# A nanobody against a Treponema putative Se/S carrier protein-like domain-containing protein

Target sequence: MNNEYLITFHTHFQALTCMRILEKNGLVKNGSVVIKLIPVPREVSSSCGTAVRLNLKKDIVFDKNYFNEIERDEFFKLGEDGKYIPV

Starting nanobody, numbered sequentially along the chain: QVQLVESGGGLVQAGDSLTLSCAASGRTSSINNMGWFRQHPGKEREFVASINLIVGLLYYADSVKGRFTISRDDVKNMVYLQMNSLKPEDTAVYYCAARLSNDPLDRPENVDYWGQGTQVTVSS

The predicted pose of the binder on its target:
Amino acid sequence: MNNEYLITFHTHFQALTCMRILEKNGLVKNGSVVIKLIPVPREVSSSCGTAVRLNLKKDIVFDKNYFNEIERDEFFKLGEDGKYIPV
Amino acid sequence: QVQLVESGGGLVQAGDSLTLSCAASGRTSSINNMGWFRQHPGKEREFVASINLIVGLLYYADSVKGRFTISRDDVKNMVYLQMNSLKPEDTAVYYCAARLSNDPLDRPENVDYWGQGTQVTVSS
Repeated sequence: MNNEYLITFHTHFQALTCMRILEKNGLVKNGSVVIKLIPVPREVSSSCGTAVRLNLKKDIVFDKNYFNEIERDEFFKLGEDGKYIPV
Repeated sequence: QVQLVESGGGLVQAGDSLTLSCAASGRTSSINNMGWFRQHPGKEREFVASINLIVGLLYYADSVKGRFTISRDDVKNMVYLQMNSLKPEDTAVYYCAARLSNDPLDRPENVDYWGQGTQVTVSS
């Protein structure tokens, strides 16, 4: 079962910066973590914006408490019901 | 410029739990990855677990997944390895490791700084 996370941002530039940093990570480069720039889903925010979606293989864990050097807004995890839940 | 000191190793019984600690000092703000490797007698060091402190990605070797948990206390500059459901095959010298780049800490040749090692022995 893939673990899926969503990161939202205050600006599009923050989202692009996040993408560039993640793209250099070896787990992203080898396909263990798949990242995509997507529009913020309506269920997450009423405002327009850009988010980064992460899909992780089962042996990879994401912990927002260690996501320290990248400017962002909020973190969400895709729940069992298919809805994003704030984390 | 970075010093790593492990502690918490010892002799335990199969099924027991043990927590290893790694204290980092020096220019620790330059560290992007920390993790644990282990060396079985007569073997090369093998990857156990790592944490990327920039993007919050944690990665585990298949042999320890579900049993071991890596964590960090940013205030104390400590990294921990919680080892549960220990097996005799987990017997090894455990090494704390650090990497300065944002690339994963997943192979011994990618390590910038090693600790001295702490022995973990699991008896049946």

All structures and binding effects here are computed estimates, which only experiments could confirm.

## The CDR2 and CDR3 loops

What does L53D do in the binder's CDR2, where Leu53 only grazes target Tyr66 and Asn68? The modelled interaction gets stronger, and the swap is kept. Asp53 rests against Tyr66 and makes a hydrogen bond involving backbone with Asn68, so a small polar residue may suit this edge better than leucine. Binder Tyr60 also gains a backbone bond to target Asp59, though contacts with target Phe62 and Phe67 are lost.

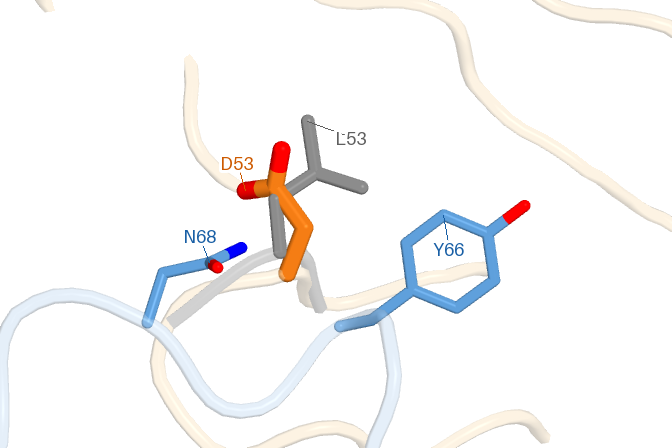
L53D beside target Tyr66 and Asn68, with the old side chain in gray, the new one in orange and target residues in blue. Here and below, any dashes link polar atoms that lie close in one sampled model; some don't hold up in repeat predictions, and the text doesn't count them.

How do D53F, L57M and N102Q fare together? Binder Asp53 touches target Tyr66 and Asn68, Leu57 lies against target Leu27 and Val33, and Asn102 bonds backbone to backbone with target Gly26. This variant is a poorer predicted binder. Met57 and Gln102 preserve their contacts, but Phe53 leaves Tyr66, and binder Tyr59 and Tyr60 lose contacts with target Ile60 and Asp59. No single swap can be blamed.

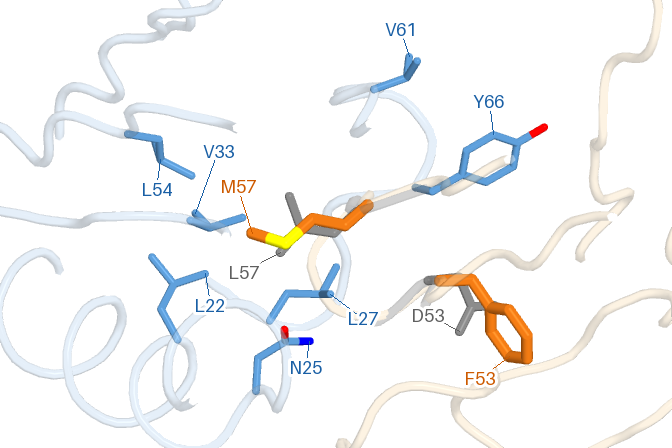
L57M and D53F, with target residues including Leu27, Val33 and Tyr66.

What happens with D103T, at the CDR3 aspartate that forms a salt bridge with target Lys29? It is computed to be strongly unfavorable, with no reliable bound arrangement. Threonine cannot supply the negative charge, but its branched side chain might also disturb the loop, so the bridge need not be the whole explanation.

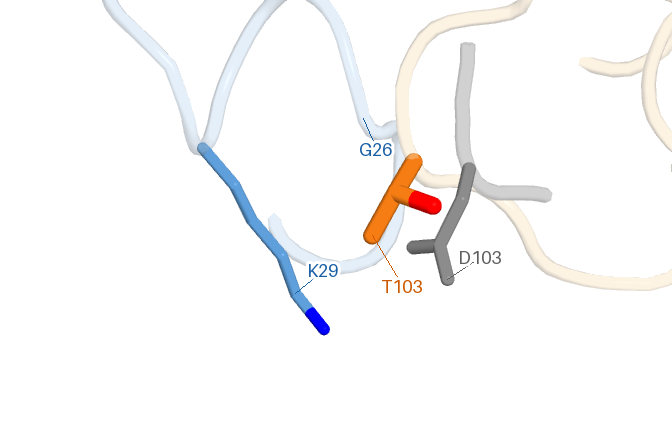
D103T near target Gly26 and Lys29.

## Along the CDR2 contact surface

What comes of combining I51L, D53E and L57T? Binder Ile51 and Asp53 both lean on target Tyr66, Asp53 bonds to target Asn68, and Leu57 covers target Leu27 and Val33. The variant is predicted to bind much more weakly and cannot be placed with confidence. A short, polar threonine seems poorly matched to that hydrophobic patch, although the other swaps may contribute.

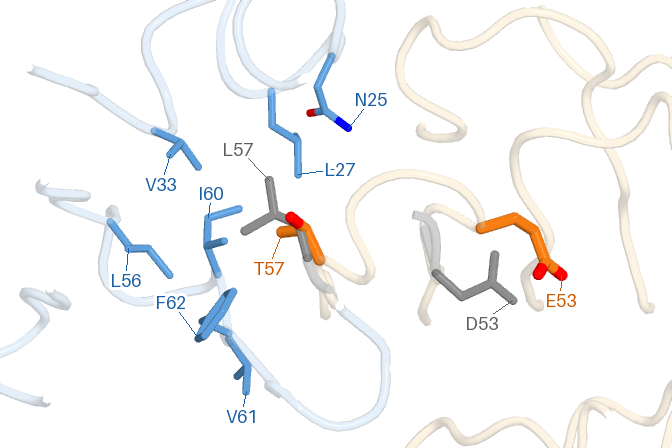
L57T and D53E laid onto the earlier design's pose, with target residues including Leu27, Val33 and Phe62.

How does V55L affect the binder position that sits against target Leu22 and Asn25? It is expected to reduce affinity sharply, and no dependable complex emerges. Both side chains are hydrophobic, so shape is the likely issue: leucine reaches farther and branches later than valine.

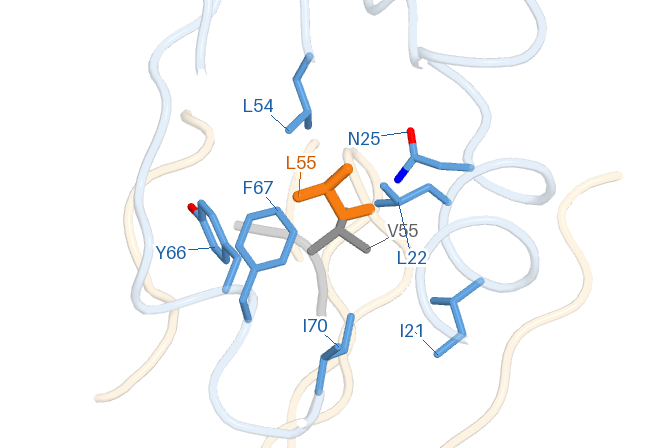
V55L among target residues including Leu22, Asn25, Tyr66 and Phe67.

And I51E, where binder Ile51 meets the ring of target Tyr66? The modelled interaction gets far weaker, leaving the binding mode uncertain. A charged glutamate probably cannot replace the nonpolar packing of isoleucine, whether against the target or within the nanobody.

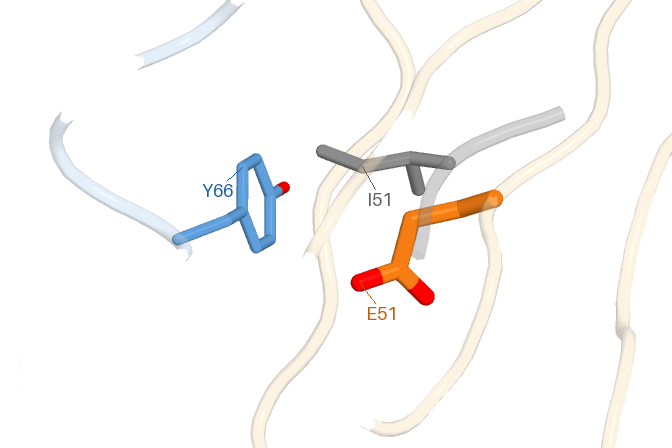
I51E next to target Tyr66.

What about L58V, at a binder residue whose backbone bonds to that of target Val61? This swap is computed to be highly unfavorable and yields no trustworthy pose. Valine could make the same backbone bond, so that contact does not explain the result. Leucine's longer reach may matter.

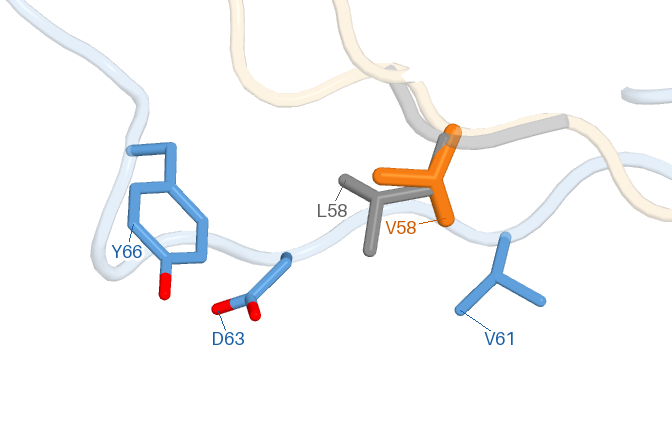
L58V with target Val61, Asp63 and Tyr66.

## CDR3 against the target helix

What follows from P104V, where binder Pro104 rests on target Gly26? The variant is predicted to bind much more tightly and becomes the best design so far. Val104 touches both Gly26 and target Leu27, while binder Asn102 now contacts and hydrogen-bonds to target Asn25. Valine probably covers more of the hydrophobic surface, and removing proline's ring may let the loop settle closer.

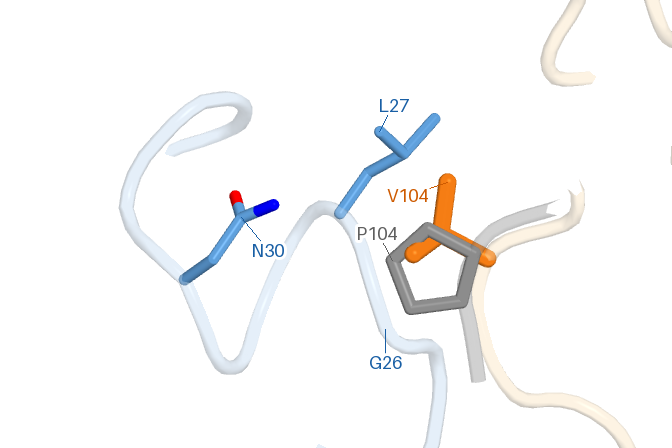
P104V beside target Gly26, Leu27 and Asn30.

What does V104I change, given that binder Val104 contacts target Gly26 and Leu27? Predicted affinity stays about the same, so valine is retained. Ile104 touches the same residues, and binder Lys65 loses its contact with target Lys58. The site seems to accept either branched side chain, with no return on the extra carbon.

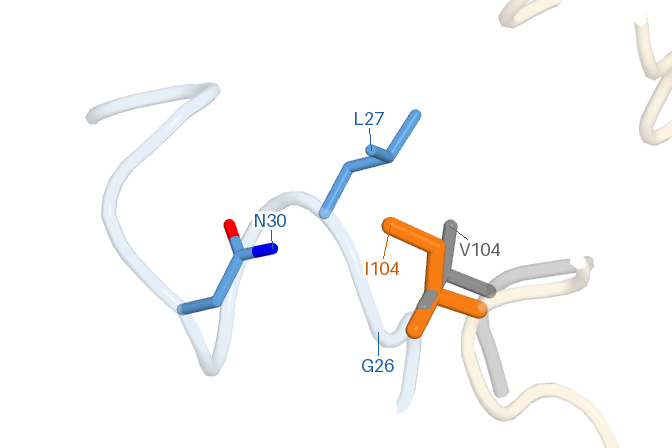
V104I beside target Gly26, Leu27 and Asn30.

## The CDR2 turn and its surroundings

How does I51W fare in place of the binder isoleucine that touches target Tyr66? It makes a far poorer predicted binder. Trp51 has no lasting contact with the target, binder Asp53 comes off Tyr66, and binder Tyr59 comes off target Leu27. The large ring may distort CDR2.

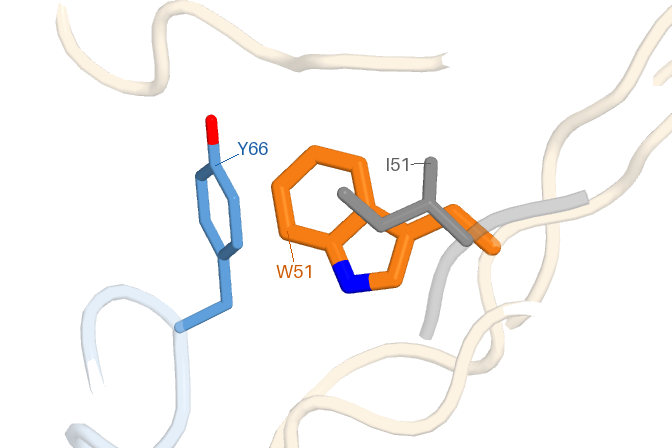
I51W next to target Tyr66.

What results from D53G, I54R and N102Y together? Binder Asp53 contacts target Tyr66 and Asn68, Ile54 bonds by its backbone to Asn68, and Asn102 engages target Asn25 and Gly26. The combination is expected to enhance affinity, and all three swaps are carried forward.

Gly53 only brushes Asn25, but Arg54 makes backbone bonds to both Asn68 and target Glu69, and Tyr102 lies against target Lys24 while keeping the Gly26 bond. Binder Asn52 now engages Asn25 and target Leu27, and binder Val55 bonds to the Tyr66 backbone. Glycine may let the turn reseat, though the credit cannot be divided. Binder Ile51 leaves Tyr66 and binder Asp103 loses its salt bridge, so neither contact appears indispensable.

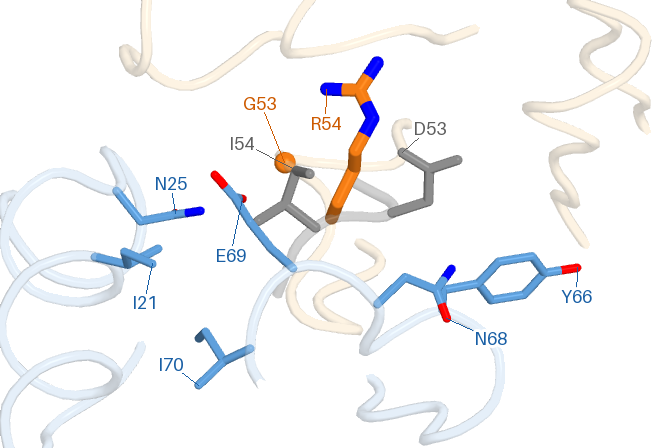
I54R and D53G, with target residues including Asn25, Tyr66, Asn68 and Glu69.

What is the effect of N52W, where binder Asn52 hydrogen-bonds with target Asn25 and touches Leu27? The modelled interaction gets much weaker. Trp52 contacts both residues but lacks the hydrogen bond, and binder Val55, Leu58 and Tyr59 lose packing against target Phe67, Asp63 and Ile60. Its bulk probably shifts the rest of the loop.

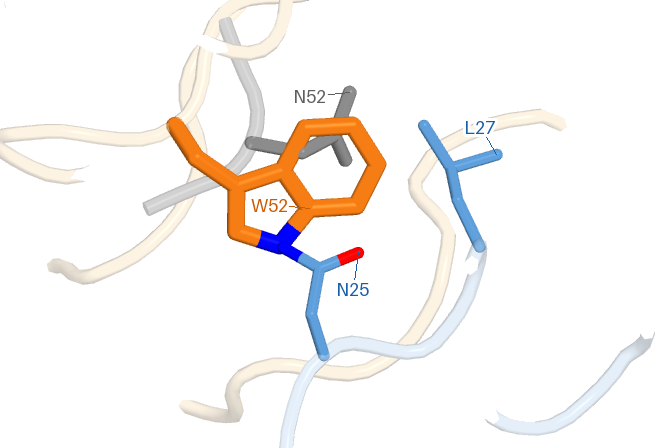
N52W against target Asn25 and Leu27.

What does L57T do alone, at the binder leucine lying on target Leu27 and Val33? It is expected to reduce affinity greatly, and no convincing pose is found. This isolates a swap seen earlier in combination and suggests that the patch needs a longer, nonpolar side chain.

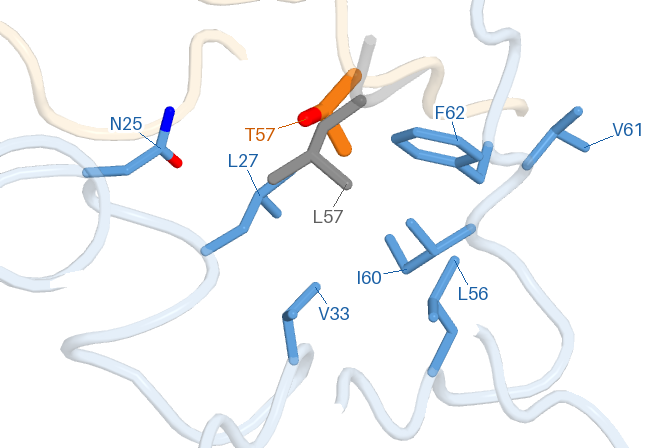
L57T laid onto the earlier design's pose, with target residues including Leu27, Val33 and Phe62.

How about G53Y, where binder Gly53 makes just a glancing contact with target Asn25? The variant is predicted to bind more weakly. Tyr53 reaches target Tyr66, but binder Asn52 loses Asn25 and target Leu27, and binder Arg54 loses its backbone bond to target Glu69. The added ring apparently costs the turn its closer fit.

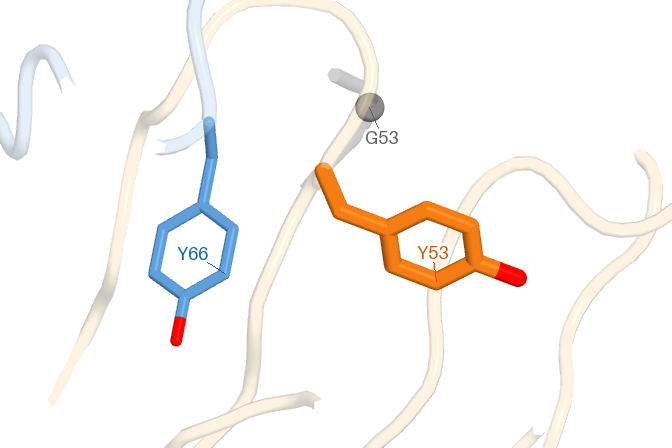
G53Y near target Tyr66, with the old binder laid onto the new pose.

What do G53L, R54S and Y102N do as a set? Binder Gly53 skims target Asn25, Arg54 bonds to the backbone of target Asn68 and Glu69, and Tyr102 contacts target Lys24 and Gly26. The set is computed to be unfavorable. Leu53 finds no stable partner, Ser54 keeps only the Asn68 bond while touching Glu69, and Asn102 does not reach Lys24. Binder Asn52 loses its contacts, as with G53Y, which hints at the loss of glycine as a cause.

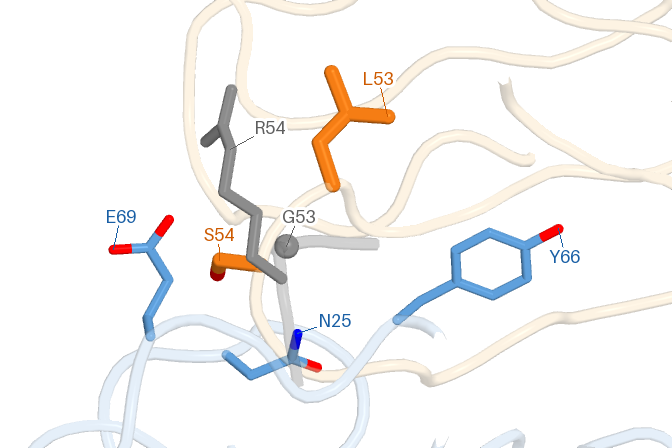
R54S and G53L with target Asn25, Tyr66 and Glu69.

## Where both loops meet the target helix

What happens with N52Y, L57N and V104N? The original binder residues all touch target Leu27, with Asn52 also bonding to target Asn25, Leu57 reaching target Val33 and Val104 meeting target Gly26. The result is a much poorer predicted binder whose placement is unresolved. Polar amides replace two hydrophobic contacts and a ring may crowd position 52, but these effects cannot be separated.

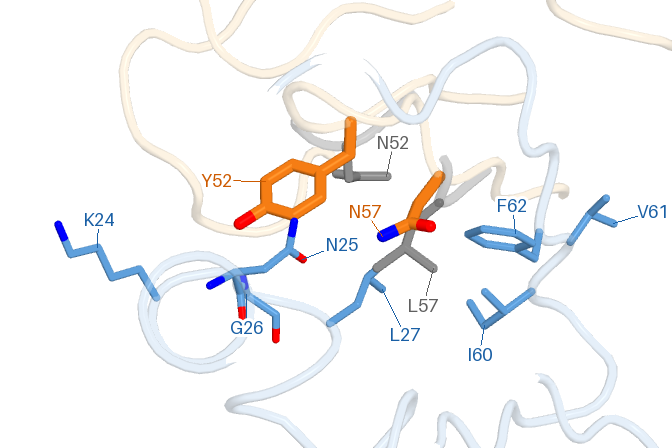
L57N and N52Y laid onto the earlier design's pose, with target residues including Asn25, Gly26 and Leu27.

What difference does Y102E make, where binder Tyr102 lies along target Lys24 and bonds to the Gly26 backbone? The modelled interaction is essentially unchanged, and tyrosine stays. Glu102 keeps both contacts, suggesting that an aromatic ring is optional here. Binder Asp103 regains its salt bridge with target Lys29, without a net benefit.

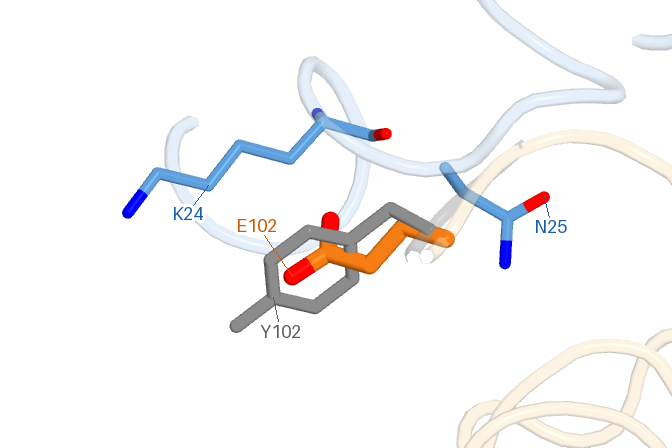
Y102E beside target Lys24 and Asn25.

How do G53L, Y102N and R107P fare? Binder Gly53 grazes target Asn25, Tyr102 touches target Lys24 and Gly26, and Arg107 has no persistent target contact. Together the swaps are expected to reduce affinity. Leu53 only skims target Tyr66 and Asn68, Asn102 misses Lys24, and Pro107 stays clear of the target. Binder Asn52 again loses its contacts, and binder Val55 its bond to Tyr66. Since Arg54 is still present, that setback does not require R54S.

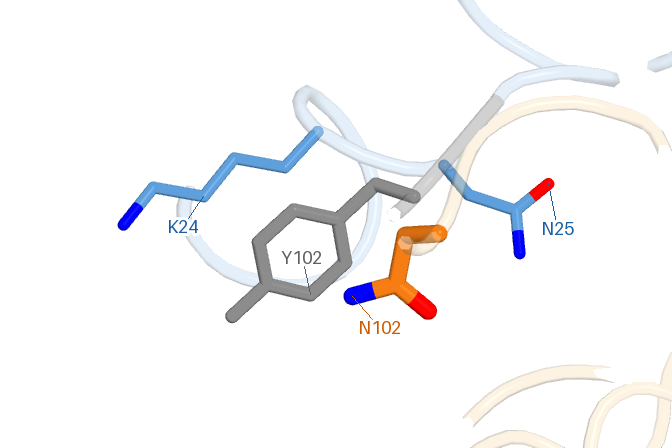
Y102N beside target Lys24 and Asn25.

What comes of V55A, L57I and Y102R? Binder Val55 nestles against target Leu22 and Phe67 and bonds to Tyr66, Leu57 covers target Leu27 and Val33, and Tyr102 meets target Lys24 and Gly26. The variant is predicted to bind far more weakly, with no well-defined complex. Alanine may underfill its site, isoleucine may have the wrong shape, and arginine may repel Lys24, but none is tested alone.

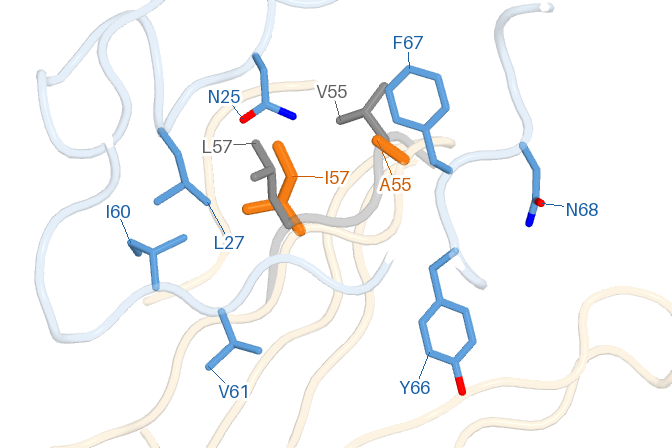
L57I and V55A laid onto the earlier design's pose, with target residues including Leu27, Tyr66 and Phe67.

## What this target wants

The best design overall differs from the start by L53G, I54R, N102Y and P104V. It is predicted to bind much more tightly, with a confidently modelled interface.

Its sequence: QVQLVESGGGLVQAGDSLTLSCAASGRTSSINNMGWFRQHPGKEREFVASINGRVGLLYYADSVKGRFTISRDDVKNMVYLQMNSLKPEDTAVYYCAARLSYDVLDRPENVDYWGQGTQVTVSS

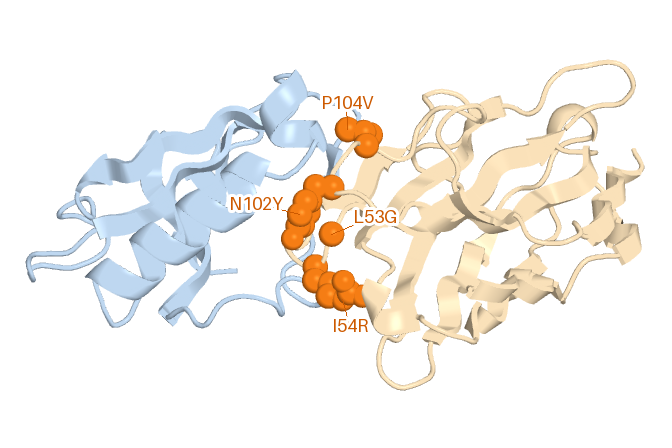
The whole final complex, with the target in pale blue, the binder in pale orange and the side chains that differ from the start as orange spheres.

The predictions favor an interface carried mainly by CDR2. Binder Arg54, Val55, Gly56 and Leu58, with framework Tyr60, make backbone hydrogen bonds along the target from Asp59 to Glu69. Hydrophobic side chains of particular shapes complete the fit: Val55 against target Leu22 and Phe67, Leu57 against target Leu27 and Val33, and Leu58 against target Val61. In the binder's turn, the models prefer Ile51, Asn52 for its bond with target Asn25, and Gly53.

In CDR3, they favor valine or isoleucine at 104 over target Gly26 and Leu27, and tyrosine or glutamate at 102 beside target Lys24. Binder Asp103 is best retained, even though its salt bridge comes and goes.

The predictions argue against large rings at binder positions 51 to 53, glutamate at 51, a short polar residue at 57, and even the modest exchange of valine and leucine at 55 or 58.